The starting design was an 80-residue minibinder modelled against a Roadblock/LAMTOR2 domain-containing protein from Bdelloidea. All structures were computed rather than measured, and every change in binding reflects how a predictive model scored the variant's interface.

Target sequence: MTLPQLFAHIDGIEAVLVLDKDGTPILKLPTAEIVDQLDLQTIIPSAQTLQDQSQRTNLKKLKTIVTYWSARQIITYNVPPLVFIIAADTTVNTGALLNLYTDFQTIATENFTNKS

Starting binder: MKERVLQVTLRLGKERVRVRIYYIENPEVTERDLELFARAVLRVFLPFLRPGGNPEGKIKSLKITEDDGVLYVPIELLPP

The two are predicted to dock like this:
């Protein structure tokens, strides 16, 4: 499964954002304009801070963070060396979104590790 | 290896942010580790509830309860 196919696979996904190991956005779907309109720039530092905090404690193996807001849910997937972020409306089943973790592992291995 | 869930809820009046953290449990995780992480969640998400980033009043010791395998940390904030 490719990242653009997520939108057809799960109805209600609004945006997908991929960050590199430095927290720099390397992919914004469906477009940069749509992703930027969701005001996700403040969520990016939050994901890095919580990742750093987990490494400073015995929680070390942080997988996924789901944040429920009034209008949407934001899911951050720690798939080192990448971070995947999904914005989805509140009606989407969170369990279906959580199941994407293994797909993101495959995508990271095939698309970003192989480019080196 | 078992997946565990920590849920931290930040509440300010009628506004709230609910954060569910999925992590891999290991025997070394202590209650203190969970408290420190929950405080990090508070520090990270407070500005979204209260622009300006100042918690008013005292945030007491965090209480961690468990229900049906999920760890809960409710945090109540005073209105500005």
């Amino acid at each position: 499964m490719t990242l653009p196919q997520l939108f057809a696979h799960i109805d209600g996904i609004e945006a997908v954002l991929v960050l590199d190991k430095d927290g720099t956005p390397i992919l914004k779907l469906p477009t940069a304009e749509i992703v930027d309109q969701l005001d996700l720039q403040t969520i990016i530092p939050s994901a890095q801070t919580l990742q750093d905090q987990s490494q400073r404690t015995n929680l070390k193996k942080l997988k996924t963070i789901v944040t429920y807001w009034s209008a949407r849910q934001i899911i951050t997937y720690n798939v080192p060396p990448l971070v995947f972020i999904i914005a989805a409306d509140t009606t989407v089943n969170t369990g279906a979104l959580l199941n994407l973790y293994t797909d993101f592992q495959t995508i990271a291995t095939e698309n970003f590790t192989n480019k080196s | 290896m078992k997946e565990r869930v920590l849920q931290v809820t930040l509440r300010l009046g009628k506004e709230r942010v609910r954060v569910r953290i999925y992590y891999i449990e290991n025997p070394e995780v202590t209650e203190r580790d969970l408290e420190l992480f929950a405080r990090a969640v508070l520090r990270v998400f407070l500005p979204f509830l209260r622009p300006g980033g100042n918690p008013e009043g005292k945030i007491k010791s965090l209480k961690i309860t468990e229900d049906d395998g999920v760890l809960y940390v409710p945090i109540e904030l005073l209105p500005p």

The binder's second strand paired with the target's strand edge, Arg18, Arg20, Tyr22 and Ile24 making backbone hydrogen bonds along the stretch from target Lys61 to Tyr68. Its first helix laid Phe37, Ala40, Val41 and Val44 against the target helix bearing Leu50 and Gln53. Binder Asn26, Glu28 and Asp33 hydrogen-bonded to Asn58 in a target loop, and binder Glu3 formed a salt bridge with target Lys63. Each mutant was built on and compared with the reference, the best design up to that point.

F48Q replaced a helix residue that lay against target Thr42 and Trp69. Predicted affinity was essentially unchanged. The glutamine kept both contacts and hydrogen-bonded to target Ser46, although binder Val41 left target Leu50. An aromatic ring appeared dispensable here.

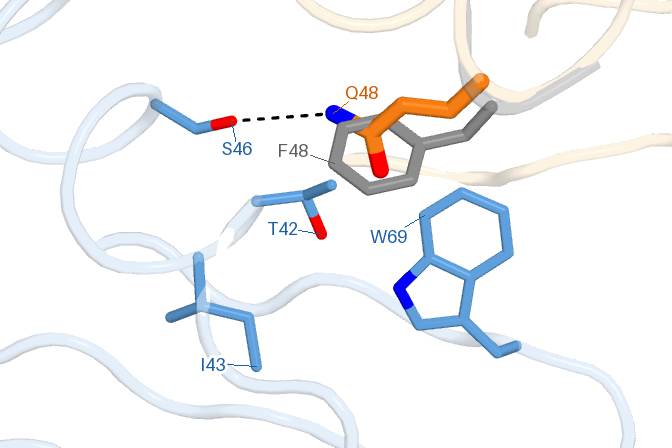
F48Q near target Thr42, Ser46 and Trp69, with the old side chain gray, the new one orange and target residues blue. These views use one predicted model apiece and draw its polar contacts as dashes; the text follows the consensus of the predictions, so the two can differ.

In R20W+Y23Q+D33T, the original arginine had paired with target Val66 and touched Tyr68, the tyrosine had rested on Leu59, and the aspartate had met Thr57 and Asn58. This mutant was far inferior by the score. Trp20 touched Val66 without the backbone bond, Gln23 left Leu59, and Thr33 made no hydrogen bond to Asn58. Binder Arg18 also lost its backbone bond, suggesting that the strand pairing had loosened, though no single replacement could be blamed.

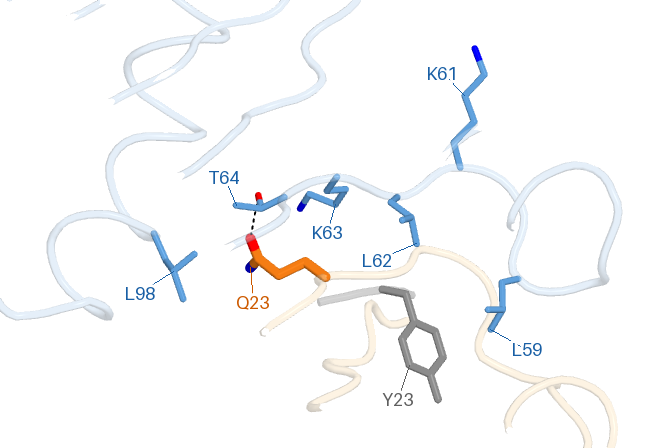
Y23Q with target Leu59, Lys61, Leu62 and Lys63.

R18Y altered a strand residue that both paired with and leaned on target Tyr68. The replacement was expected to reduce affinity. Tyrosine preserved both interactions, so the contacts did not explain the decline.

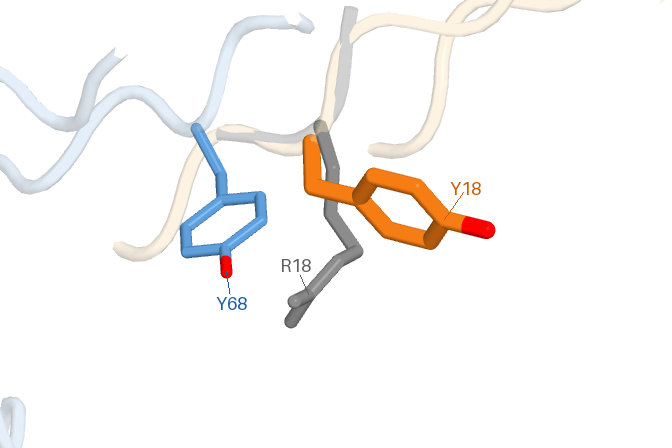
R18Y beside target Tyr68.

Y22H+Y23F+F37Y changed three aromatic residues. Binder Tyr22 had covered target Thr64, Val66 and Leu98, Tyr23 had touched Leu59, and Phe37 had sat among Leu50, Gln53, Ser54 and Leu59. Predicted affinity was lower. His22 kept the strand pairing but packed only against Leu98, Phe23 stayed on Leu59, and Tyr37 added a hydrogen bond to the Leu50 backbone. The individual effects could not be separated.

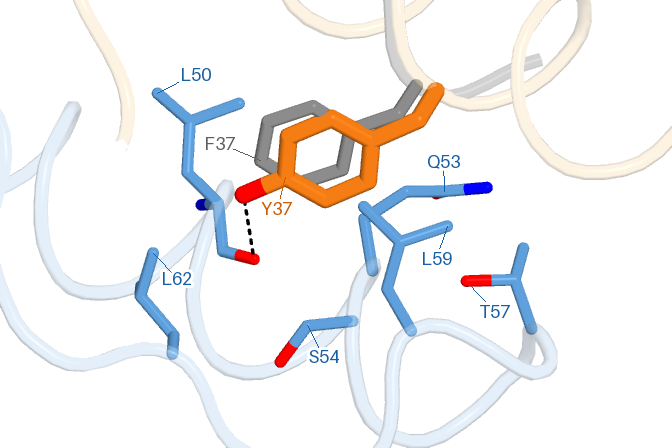
F37Y among target Leu50, Gln53, Ser54 and Leu59.

A40S added a hydroxyl to a helix residue facing target Gln53. The mutant was level with the reference by the score. Serine hydrogen-bonded to Gln53, but such a bond may merely substitute for one to water.

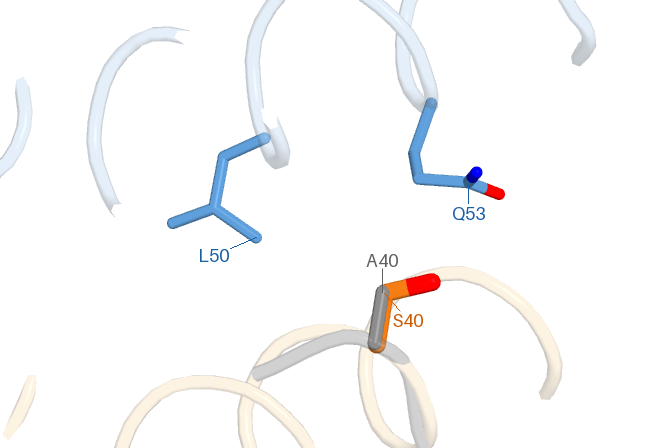
A40S near target Leu50 and Gln53.

V29P+D33I+F37Y combined the tyrosine at position 37 with replacements of Val29, which touched target Asn58 and Leu59, and Asp33, which touched Thr57 and bonded to Asn58. It proved inferior by the score. Tyr37 again bonded to Leu50, but neither Pro29 nor Ile33 contacted Asn58, and binder Asn26 lost its hydrogen bond there. A weakened hold on this loop was the likely cause.

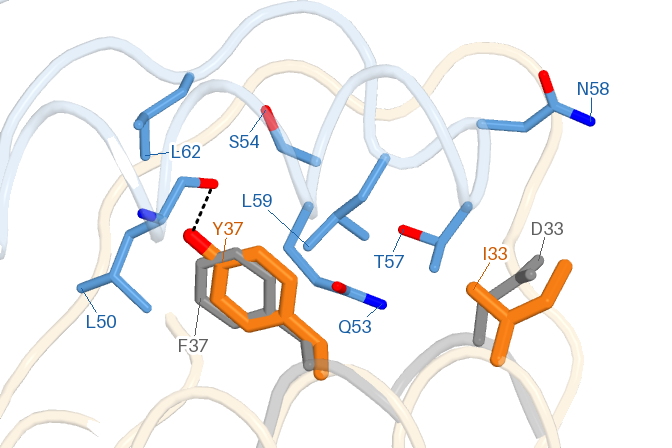
F37Y and D33I with target Leu50, Thr57, Asn58 and Leu59.

F48H placed a smaller, polar ring where phenylalanine met target Thr42 and Trp69. No real change in affinity was predicted. Histidine retained both neighbours, and binder Phe45 reached target Ser46. As with glutamine, the position seemed tolerant of polarity.

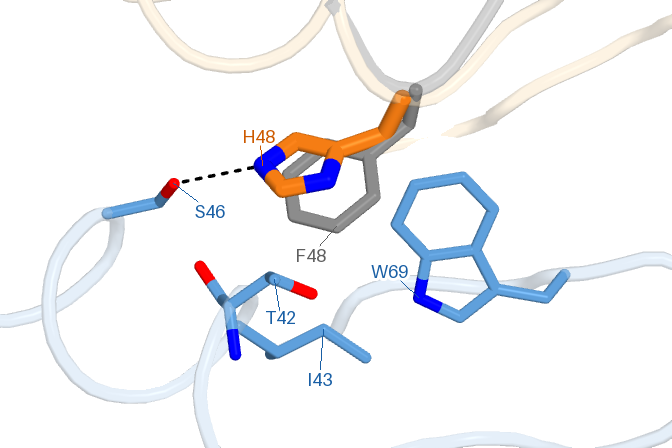
F48H near target Thr42, Ile43 and Trp69.

V19T concerned a strand residue that only grazed target Ile65, Val66 and Thr67. The score was comparable to that of the reference. Threonine, similar in shape and also suited to strands, made the same faint contacts.

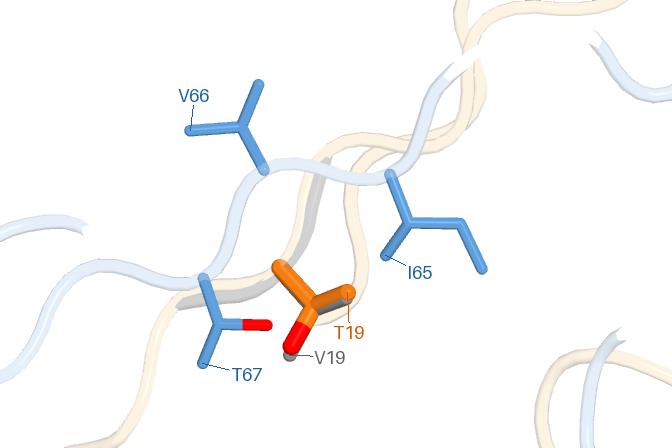
V19T opposite target Ile65, Val66 and Thr67.

L36E introduced a charge at a helix position in marginal contact with target Gln53. Predicted affinity again held steady. Glutamate merely brushed Gln53 and Thr57, consistent with a site on the rim of the interface.

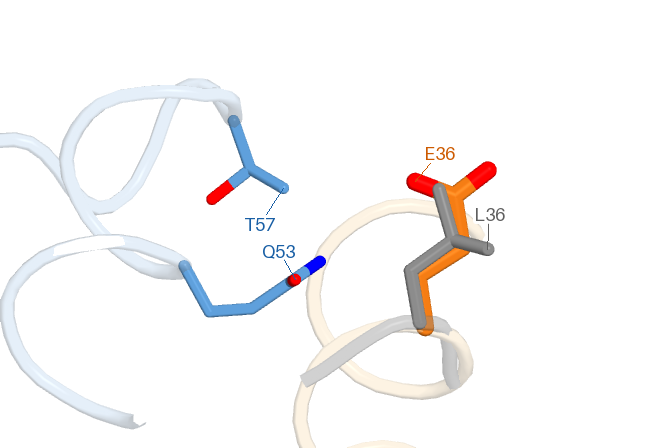
L36E near target Gln53 and Thr57.

Y22A+Y23E+V44R replaced the two strand tyrosines, which lay on target Thr64, Val66, Leu98 and Leu59, along with a valine set against Ser46, Thr49 and Leu50. The combination was expected to reduce affinity greatly. Glu23 and binder Glu25 formed salt bridges with target Lys63 in place of Glu3, and Arg44 bonded to Ser46. However, binder positions 22 and 24 lost their backbone bonds, position 23 left Leu59, and position 44 left Thr49 and Leu50. The new polar links apparently could not repay these losses.

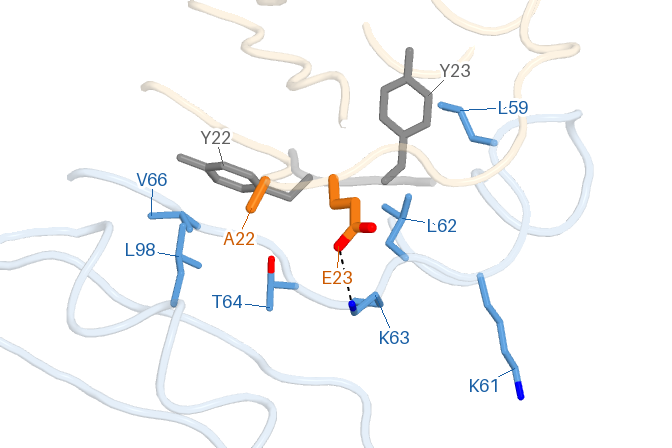
Y22A and Y23E with target Leu59, Lys63, Thr64 and Val66.

V41L enlarged a helix residue resting on target Leu50. Its predicted affinity was lower than the reference's. Leucine still touched Leu50, so the contacts offered no explanation, although the space may suit valine's compact shape.

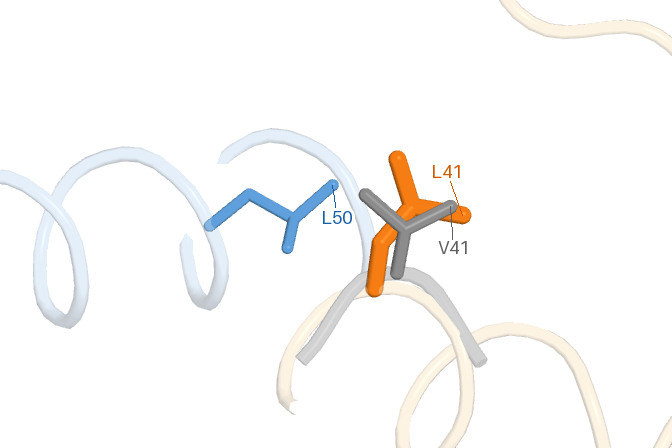
V41L against target Leu50.

F37Y was then examined alone, at the site bounded by target Leu50, Gln53, Ser54 and Leu59. It was neither superior nor inferior by the score. The ring kept its neighbours and bonded to the Leu50 backbone, while binder Val41 lost touch with Leu50. The earlier declines in mutants containing F37Y therefore probably involved the accompanying replacements.

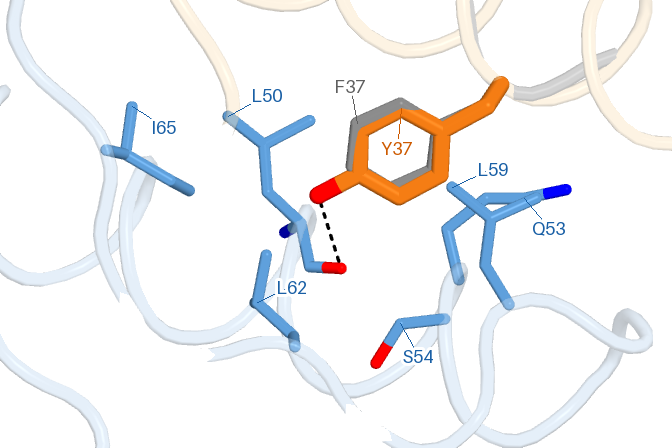
F37Y with target Leu50, Gln53, Ser54 and Leu59.

Y22D put a short acidic side chain where tyrosine had covered target Thr64, Val66 and Leu98 and paired with Lys63 and Thr64. Predicted affinity was higher, and this mutant became the reference. The aspartate itself made only faint contacts, and binder Ile24 let go of target Lys61. Elsewhere, binder Glu3 packed against Lys63, Val19 settled on Thr67, and Asp33 bonded to the Asn58 backbone. A small repositioning, or attraction to the nearby target lysines, may have helped, but the contacts gave no clear cause.

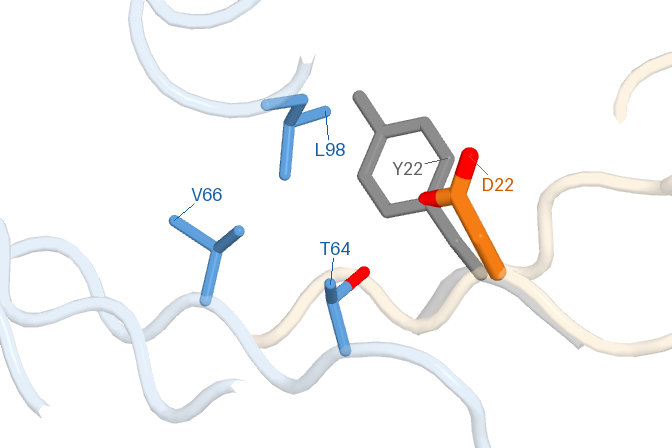
Y22D near target Thr64, Val66 and Leu98.

On this background, V41D brought a charge to the position touching target Leu50. The mutant was markedly inferior by the score. Asp41 stayed beside Leu50 and formed a salt bridge with target Lys60, but binder Val17, Ile21 and Asn26 lost their interactions with Trp69, Leu62 and Asn58, respectively. Burying a carboxylate against leucine probably cost more than the salt bridge returned.

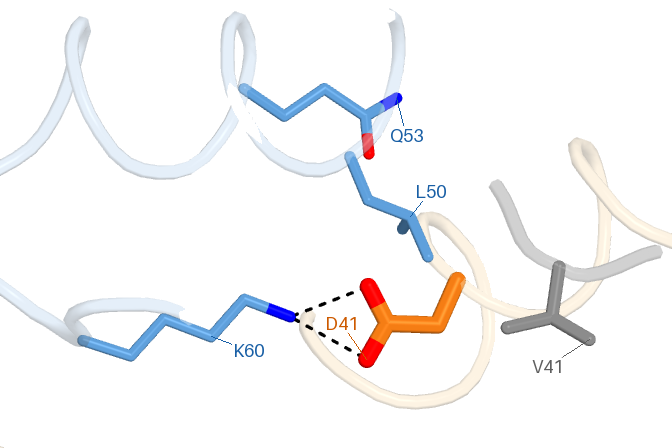
V41D with target Leu50, Gln53 and Lys60.

L36N changed the rim leucine, which now only skimmed target Thr57. It was expected to reduce affinity. Asparagine found no lasting partner, and binder Asp33 lost its bond to the Asn58 backbone. Since glutamate had been tolerated, asparagine's poor fit to helices was a likelier cause than its polarity.

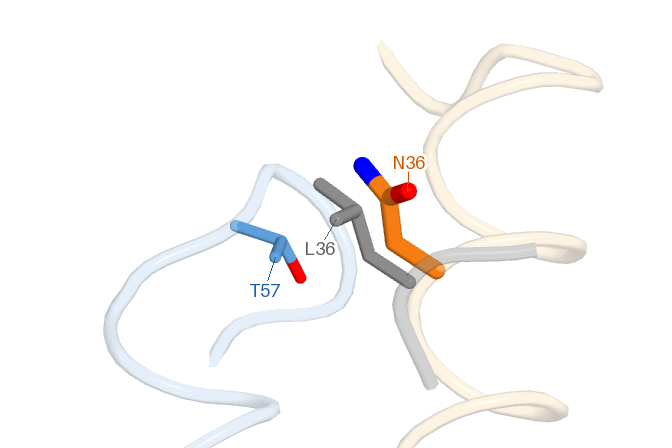
L36N near target Thr57.

V17L+F45Y+P80N altered a strand valine on target Trp69, a helix phenylalanine then touching Ser46, Leu50, Thr67 and Trp69, and a terminal proline with no persistent target contact. This mutant was superior by the score and was carried forward as the reference. Leu17 stayed on Trp69, Tyr45 kept all its neighbours except Trp69, and Asn80 remained free. Binder Tyr23 gained target Leu62, while Asp33 lost its bond to the Asn58 backbone. The larger side chains may have filled the space near Trp69 better, but no replacement was tested separately.

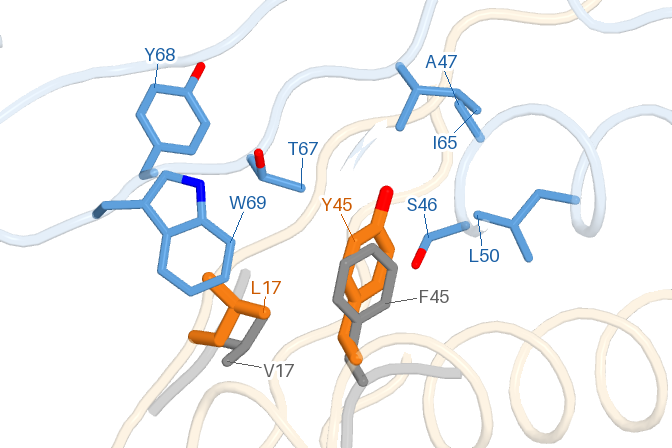
F45Y and V17L with target Ser46, Leu50, Thr67 and Trp69.

M1P+V29L+L36R changed the valine lying on target Asn58 and Leu59 and two residues that had no stable partner on the target. Predicted affinity was about the same, so the reference stood. Leu29 kept both contacts, and Pro1 and Arg36 made no lasting ones. Gains elsewhere, including the return of binder Ile24 to target Lys61, seemed to be offset by losses at Leu62, Asn58 and Thr57.

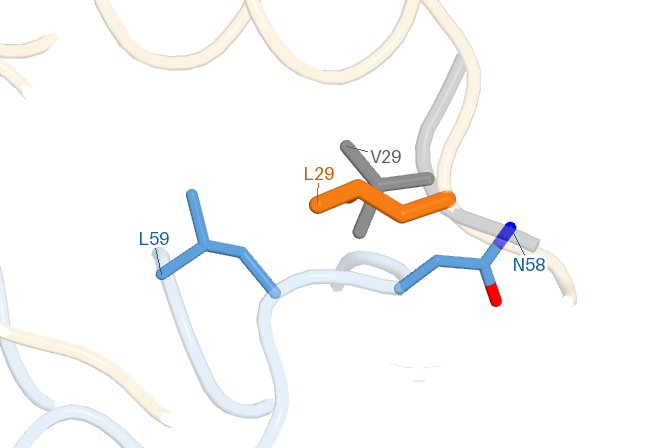
V29L beside target Asn58 and Leu59.

The best design overall was thus V17L+Y22D+F45Y+P80N. Its interface was modelled with confidence, with Asp22 making backbone bonds to target Lys63 and Thr64, and its predicted affinity was higher than that of the starting design.

Final binder: MKERVLQVTLRLGKERLRVRIDYIENPEVTERDLELFARAVLRVYLPFLRPGGNPEGKIKSLKITEDDGVLYVPIELLPN

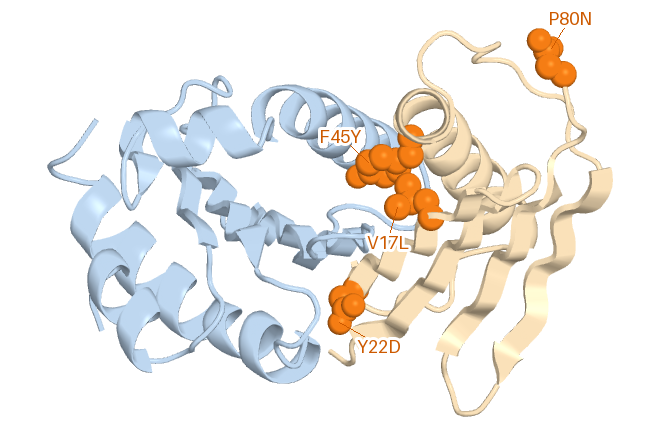
The final complex, with the target pale blue, the binder pale orange and the side chains that differ from the start as orange spheres.

Taken together, the predictions favored a binder whose positions 18, 20 and 22 paired with the target strand from Lys63 to Tyr68, with arginine preferred to tyrosine at 18 and aspartate to tyrosine at 22. They favored nonpolar cover for target Leu50, Leu59 and Leu62, supplied by an aromatic ring at binder position 37, valines at 41 and 44, and Ile21 and Tyr23. The best design also held target Asn58 through Asn26, Glu28 and Asp33, and carried Leu17 and Tyr45, which were favored only as part of a combination. Binder positions 19, 40 and 48 accepted polar residues, and position 36 accepted helix-compatible charged ones. The predictions disfavored leucine and especially aspartate at 41, asparagine at 36, and combinations that loosened both the strand pairing and the packing on Leu59, or that released Asn58. An added hydrogen bond or salt bridge was not in itself enough to raise predicted affinity.